Designing a minibinder against spore coat protein Z

A phenylalanine sits on a loop of spore coat protein Z from Bacillaceae, next to an arginine and near strands that mix hydrophobic and charged residues. This is the site facing our 91-residue helical minibinder. Every structure and every effect on binding described here comes from computation, with nothing measured.

Target sequence: MSIHKRKIRKCGCWKSGCNRCATRPSNCCKRSPQNEARCECRSEFAGLKVQNGGFIEGNLCTICRFGIELGYTAPGLDFQAVLLETATCPLNNTMRAIGIGRLSGRLVDFELNLRQNPNTIRLRVFKCQETFIDTTFRGSEVARVFIIRCPR

Starting binder: NAYKERTEANAQQFFDFLESVDLSKFPQAMLDRYDELMAEKDEILDNVDSVSEEAKAKFAEDLFQTYRAHLRKQMEIEDEDEKKQKKKKNQ

Co-folded model of the target and the binder:
Amino acid sequence: MSIHKRKIRKCGCWKSGCNRCATRPSNCCKRSPQNEARCECRSEFAGLKVQNGGFIEGNLCTICRFGIELGYTAPGLDFQAVLLETATCPLNNTMRAIGIGRLSGRLVDFELNLRQNPNTIRLRVFKCQETFIDTTFRGSEVARVFIIRCPR
Amino acid sequence: NAYKERTEANAQQFFDFLESVDLSKFPQAMLDRYDELMAEKDEILDNVDSVSEEAKAKFAEDLFQTYRAHLRKQMEIEDEDEKKQKKKKNQ
Repeated sequence: MSIHKRKIRKCGCWKSGCNRCATRPSNCCKRSPQNEARCECRSEFAGLKVQNGGFIEGNLCTICRFGIELGYTAPGLDFQAVLLETATCPLNNTMRAIGIGRLSGRLVDFELNLRQNPNTIRLRVFKCQETFIDTTFRGSEVARVFIIRCPR
Repeated sequence: NAYKERTEANAQQFFDFLESVDLSKFPQAMLDRYDELMAEKDEILDNVDSVSEEAKAKFAEDLFQTYRAHLRKQMEIEDEDEKKQKKKKNQ
């Protein structure tokens, strides 16, 4: 078949499969169809609740729909995002992301809300009318939240 | 003809991008769609119609919608399996 590249890493522009960005990021972002997509913003965040061991970490961009980096672990829970369906940055300091992920192997919906100043990270993981995770990291629980406009 | 040369260059650039995609994280449904498009590569390049920016955006959207539909279907299957297991336990 036509599969000819399997290794290589990612760039910060879009797909996890953009291997030219891994070695030469500016070249990948300048030449690909992703350069013409309407990236709004990107984020990096992490939080830890020392009392119960809840840990969240992620790296998103509003047009990076596949291979997204968003994970949450806690005792007995393992959530990993799989597909980003919608992501927007309504304000310079906020991001809302909605998609599909896996909670301990099962497919579920998620909603992530990020805010800077004050820094908060809220993750909801749910399916239909049932909520499995609704957790918010704030104050000292937030290691970082960065929300940055995409380059033009 | 400058128009034809630019159109062929745009089409080649589009397929160069597709060949650079890291497929190791793609689910099978996306790999199948990718393989379908790559199988038509020579026909697309032989037709001098341009591979426009709209065609590139349509490809990215088609991959996204294909994968999304696959995941949503699997979620429905998982829901139905859970209901069947609950009925067996209640009987």

The starting design meets the target mainly through its third helix. Binder Phe64, Tyr67, Leu71 and Met75 cover a patch formed by target Phe66, Leu83, Ile100 and Leu107, with salt bridges around it. All substitutions are in the binder, and each variant is compared with the baseline, the best design so far.

What does E53N do in the third helix? It is predicted to be neutral. Neither glutamate nor asparagine holds a steady contact with the target, so the lost charge had no lasting partner, although the binder adopts a different pose.

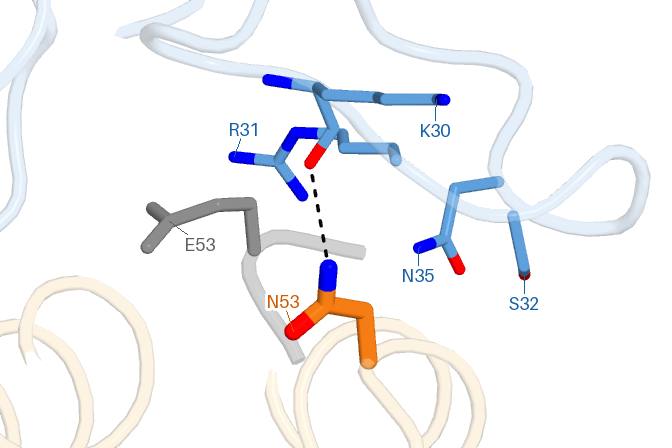
E53N near target Lys30, Arg31, Ser32 and Asn35, with the old binder overlaid on the new pose, the old side chain gray, the new one orange and target residues blue. Throughout, dashed lines are the polar contacts of just the one model drawn; the text goes by what most predictions agree on, which may be fewer bonds.

Can leucine stand in for phenylalanine, in F64L? The calculation disfavors it. Binder Phe64 lies against target Arg65, Leu83 and Glu85, whereas the leucine variant cannot be placed reliably. A flat ring may cover this surface better than a smaller, branched side chain.

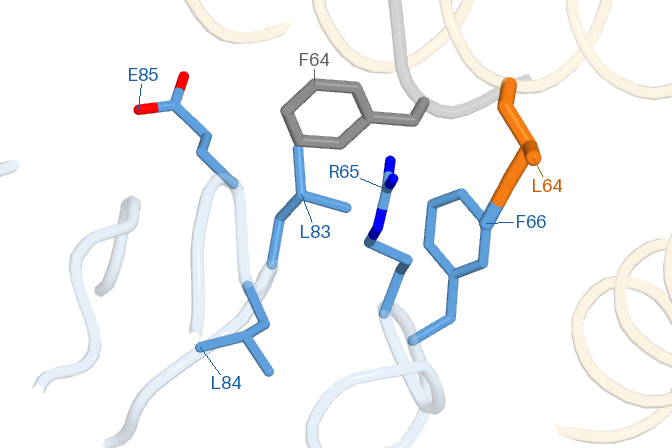
F64L beside target Arg65, Phe66, Leu83 and Glu85.

What about E19Q/D35E, in the first and second helices? This variant is predicted to bind more tightly and becomes the baseline. The pose shifts, but neither position touches the target steadily before or after. The contacts do not explain the gain, and neither substitution can be credited alone.

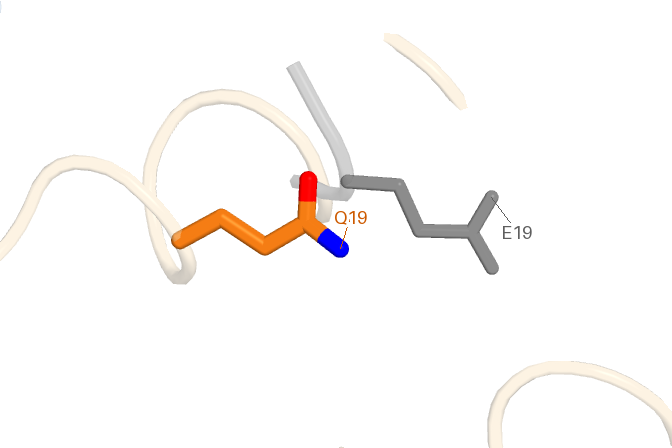
E19Q, with the old binder overlaid on the new pose and no target residue close enough to draw.

How does the polar substitution F64Q fare? It is expected to reduce affinity. In this baseline, binder Phe64 rests on target Arg65, Phe66 and Leu83. Glutamine keeps Arg65 and Phe66 in a different pose but loses Leu83, plausibly because a flexible amide makes a poor cover for hydrophobic surface.

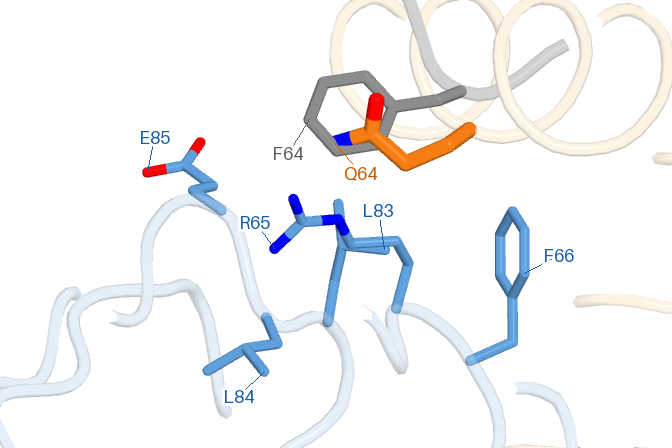
F64Q beside target Arg65, Phe66 and Leu83.

And F64L, now alongside E19Q/D35E? It is again predicted to be deleterious. The binder sits differently, with leucine reaching target Arg65 and Leu83 but missing Phe66. Hydrophobicity alone seems insufficient here.

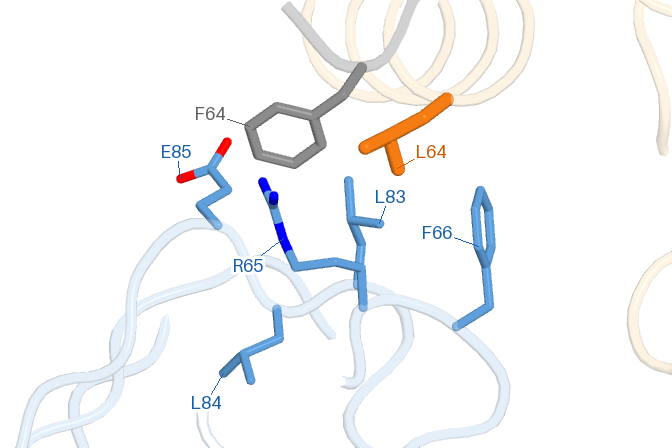
F64L beside target Arg65, Phe66, Leu83 and Leu84.

What happens with Q74W, farther along the third helix? The variant is predicted to bind much more tightly and is carried forward. Binder Gln74 only grazes target Leu107, whereas tryptophan settles against it, probably burying more hydrophobic surface under its broad ring. As the pose shifts, binder Gln13 and Leu63 gain contact with target Phe66, and Gln13 hydrogen bonds to the backbone of target Val82. Binder Glu78 stops packing against Leu107. The predicted benefit may therefore extend well beyond the new ring.

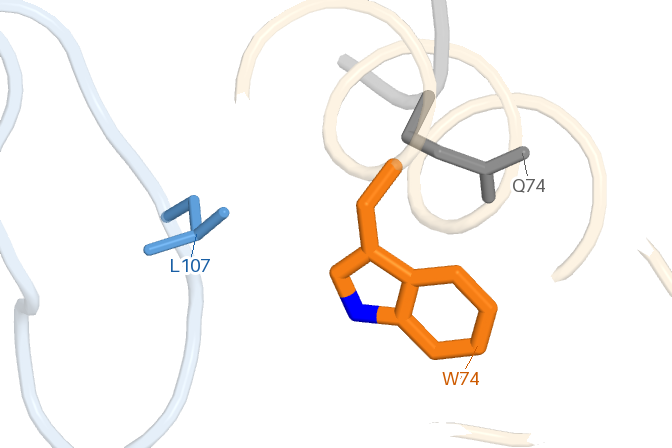
Q74W beside target Leu107.

Does an added hydroxyl matter, in F64Y? Predicted binding is about the same, so phenylalanine stays. Tyrosine keeps target Arg65, Phe66 and Leu83, and trades contact with Glu85 for a hydrogen bond to the Leu84 backbone. Unlike leucine and glutamine, it preserves the aromatic ring, apparently the important feature.

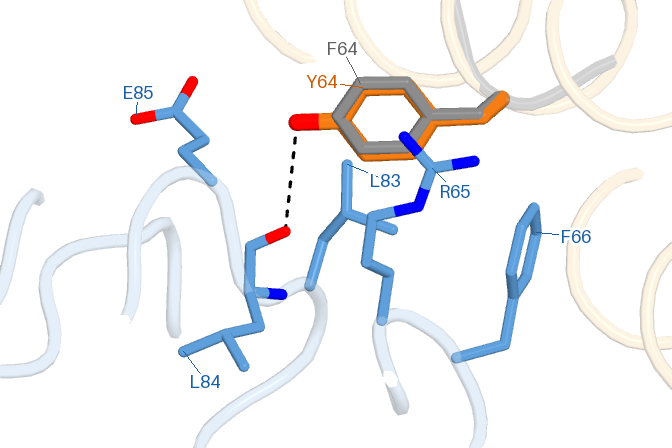
F64Y beside target Arg65, Phe66, Leu83, Leu84 and Glu85, with the old binder overlaid on the new pose.

What follows from A9S/Y67H? The pair is predicted to bind more weakly. Binder position 9 has no steady partner either way. Binder Tyr67 spans target Phe66 and Leu83, while histidine retains only Phe66. Binder Gln13 also loses its bond to target Val82, Leu63 leaves Phe66, and Phe64 leaves Glu85. The smaller, more polar ring is the likelier cause, though it is not tested alone.

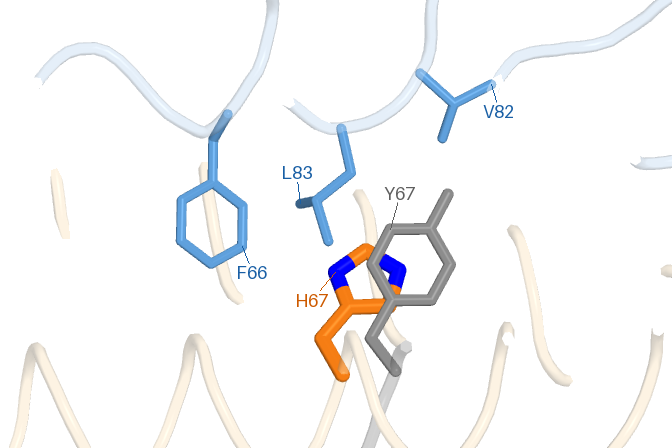
Y67H beside target Phe66, Val82 and Leu83.

How does Q13E/E35D compare? The calculation shows no clear preference, and the baseline stands. Like glutamine, binder Glu13 touches target Phe66 and hydrogen bonds to the Gly67 backbone. It loses the Val82 backbone bond, perhaps because a carboxylate cannot donate a hydrogen as an amide can. Binder Asp35 only brushes target Met1 and Ile3. The Val82 bond seems dispensable in this combination.

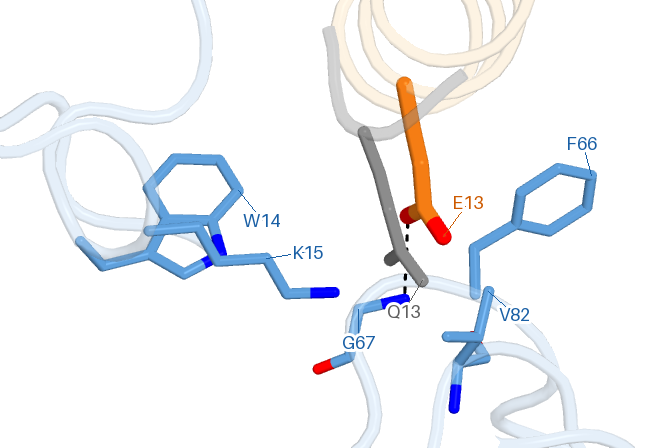
Q13E near target Trp14, Lys15, Phe66, Gly67 and Val82.

What if tyrosine returns, in Q12A/F64Y? This is predicted to be neutral and is not kept. Binder position 12 makes no lasting contact with either side chain, and Tyr64 again exchanges target Glu85 for the Leu84 backbone, agreeing with F64Y alone.

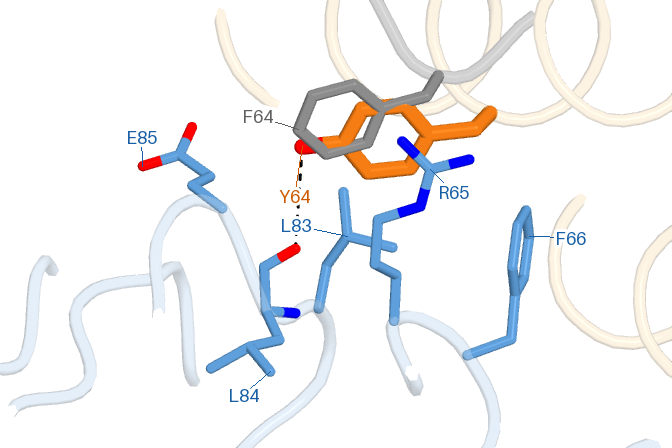
F64Y beside target Arg65, Phe66, Leu83, Leu84 and Glu85.

What comes of L71N/R72T, in the middle of the third helix? The pair is expected to reduce affinity sharply. Binder Leu71 nestles among target Val82, Leu83, Ile100 and Leu107, but asparagine keeps only Val82. Binder Arg72 forms salt bridges with target Glu85 and Asp109 and leans on Ile100, while the short, uncharged threonine merely skims Ile100 and Leu107.

The damage spreads as the pose shifts: binder Trp74 leaves target Leu107, and Gln13 loses its bonds to the target backbone. New contacts, including a salt bridge from binder Glu78 to target Arg102, evidently do not compensate. Hydrophobic packing and charge pairing are lost together, so we cannot say which matters more.

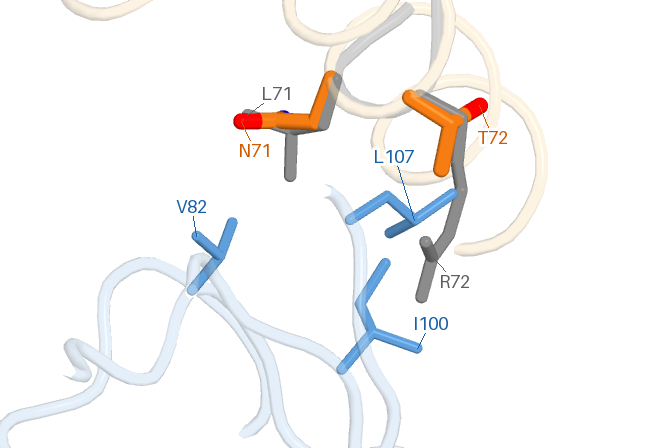
L71N/R72T beside target Val82, Ile100 and Leu107, with the old binder overlaid on the new pose.

What does trimming a side chain do, in E35A? Predicted affinity hardly changes, and Glu35 stays. Neither residue contacts the target steadily, which suggests that the baseline does not depend on a glutamate here.

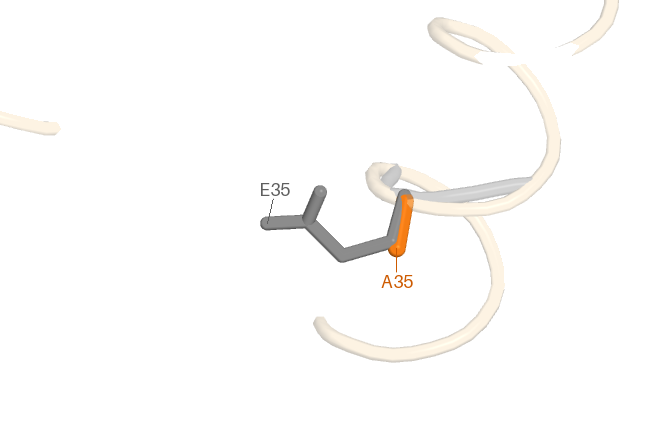
E35A, with the old binder overlaid on the new pose and no target residue close enough to draw.

Where does A57R/W74F leave us? It is predicted to bind about as well as the baseline and is set aside. Binder Ala57 has no steady partner, while arginine reaches target Asn35 and hydrogen bonds to its backbone. Binder Phe74 rests on target Leu107 as tryptophan does. A smaller aromatic ring may suffice, although the arginine could be masking a loss.

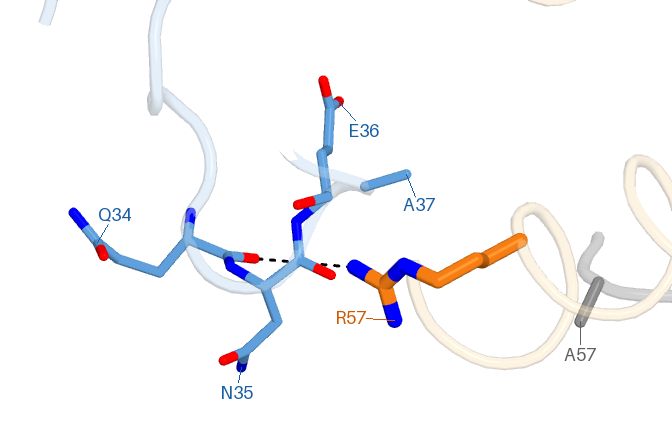
A57R near target Gln34, Asn35, Glu36 and Ala37.

And A57T by itself? The calculation neither favors nor disfavors it, so alanine remains. Threonine makes only a glancing contact with target Gln34, consistent with a position at the fringe of the interface.

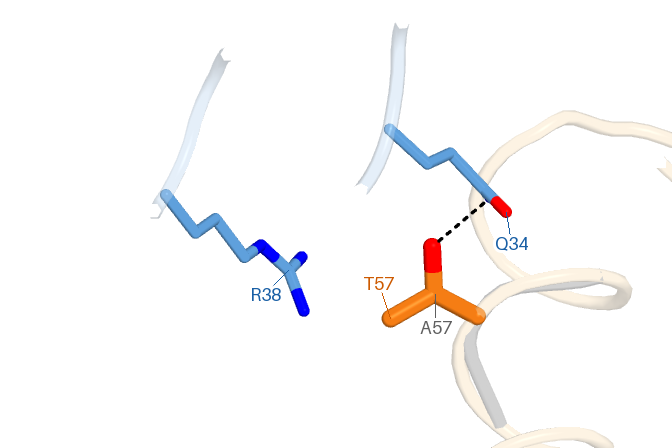
A57T near target Gln34 and Arg38, with the old binder overlaid on the new pose.

What does removing a hydroxyl do, in Y67F? It is predicted to be neutral, leaving the baseline unchanged. Phenylalanine preserves the contacts with target Phe66 and Leu83, although binder Gln13 slips off Phe66. The ring appears to do the work.

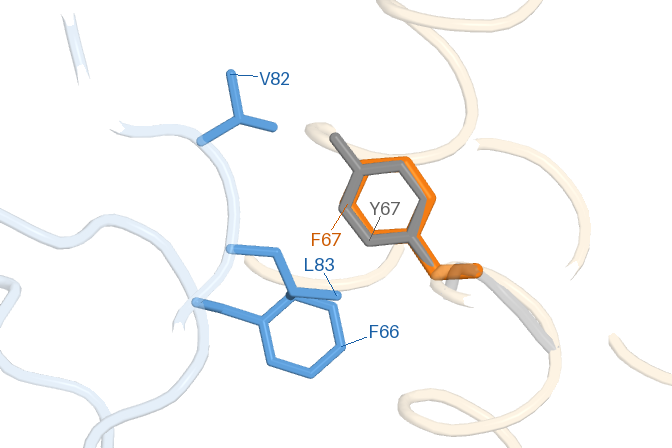
Y67F beside target Phe66, Val82 and Leu83, with the old binder overlaid on the new pose.

How about a charge there, with Y67R? Weaker binding is predicted. Arginine loses target Phe66 and scarcely reaches Val82 and Leu83. Binder Gln13 also loses Phe66 and its bonds to the target's Gly67 and Val82 backbone. Together with the histidine and phenylalanine variants, this suggests that the patch prefers a largely nonpolar ring.

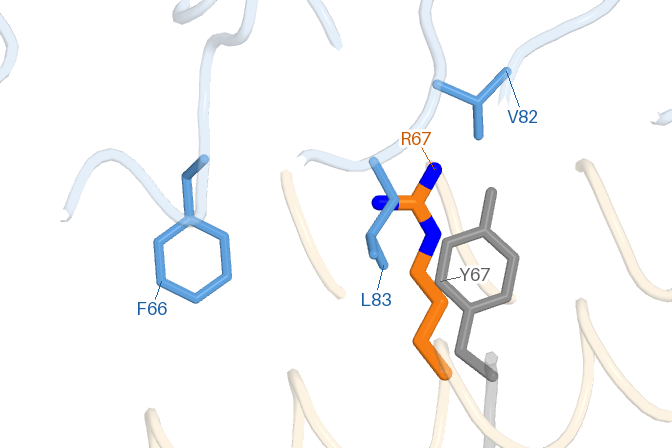
Y67R beside target Phe66, Val82 and Leu83.

What is the effect of N10V/E78D? The calculation disfavors the pair. Binder position 10 touches target Phe66 either way. Binder Glu78 lies against target Arg106, forms a salt bridge with Lys127 and hydrogen bonds to the Leu107 backbone. The shorter aspartate pairs with Arg106 and Lys127 but misses that backbone bond. Binder Gln13 and Leu63 also leave Phe66, and Gln13 loses its Val82 bond. Reach may matter as well as charge, but the valine could also be responsible.

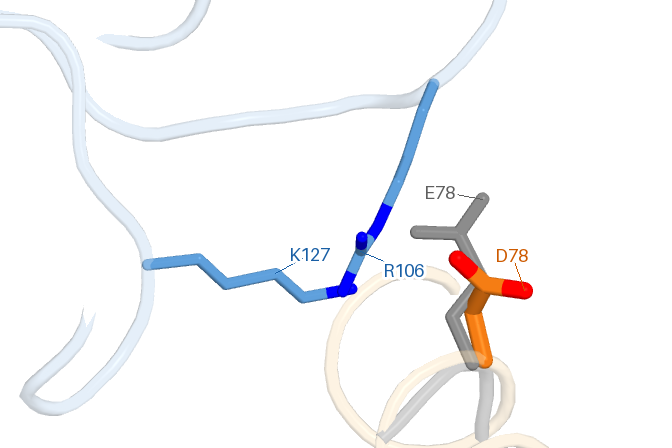
E78D beside target Arg106 and Lys127.

The best design overall carries E19Q/D35E/Q74W. It is predicted to bind much more tightly than the starting design, with a confidently modelled interface.

Final binder: NAYKERTEANAQQFFDFLQSVDLSKFPQAMLDRYEELMAEKDEILDNVDSVSEEAKAKFAEDLFQTYRAHLRKWMEIEDEDEKKQKKKKNQ

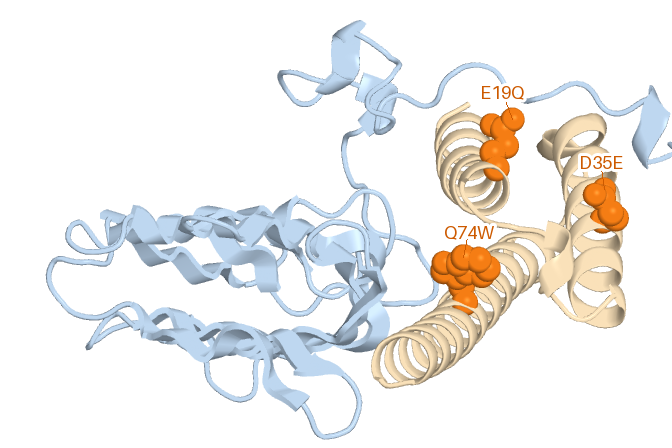
The final complex, with the target pale blue, the binder pale orange and side chains that differ from the start as orange spheres.

What, then, does this target want? The predictions favor a hydrophobic face on the third helix: phenylalanine or tyrosine at binder positions 64 and 67 against target Phe66 and Leu83, and tryptophan, or possibly phenylalanine, at 74 against target Leu107. Binder Leu71 and Met75 fill the surface around target Ile100 and Leu107, while the first helix adds Asn10 and Gln13 at Phe66 and Phe17 at Leu107.

Complementary charges border this face. Binder Arg68 meets target Glu85, and Arg72 meets Glu85 and Asp109, while binder Glu61, Glu78 and Glu82 meet target Arg65, Lys127 and Arg106, respectively. None of these is tested alone. The predictions argue against leucine or glutamine at 64, arginine at 67, and the combinations A9S/Y67H, N10V/E78D and especially L71N/R72T, while tolerating the single substitutions tried at the peripheral positions 35, 53 and 57.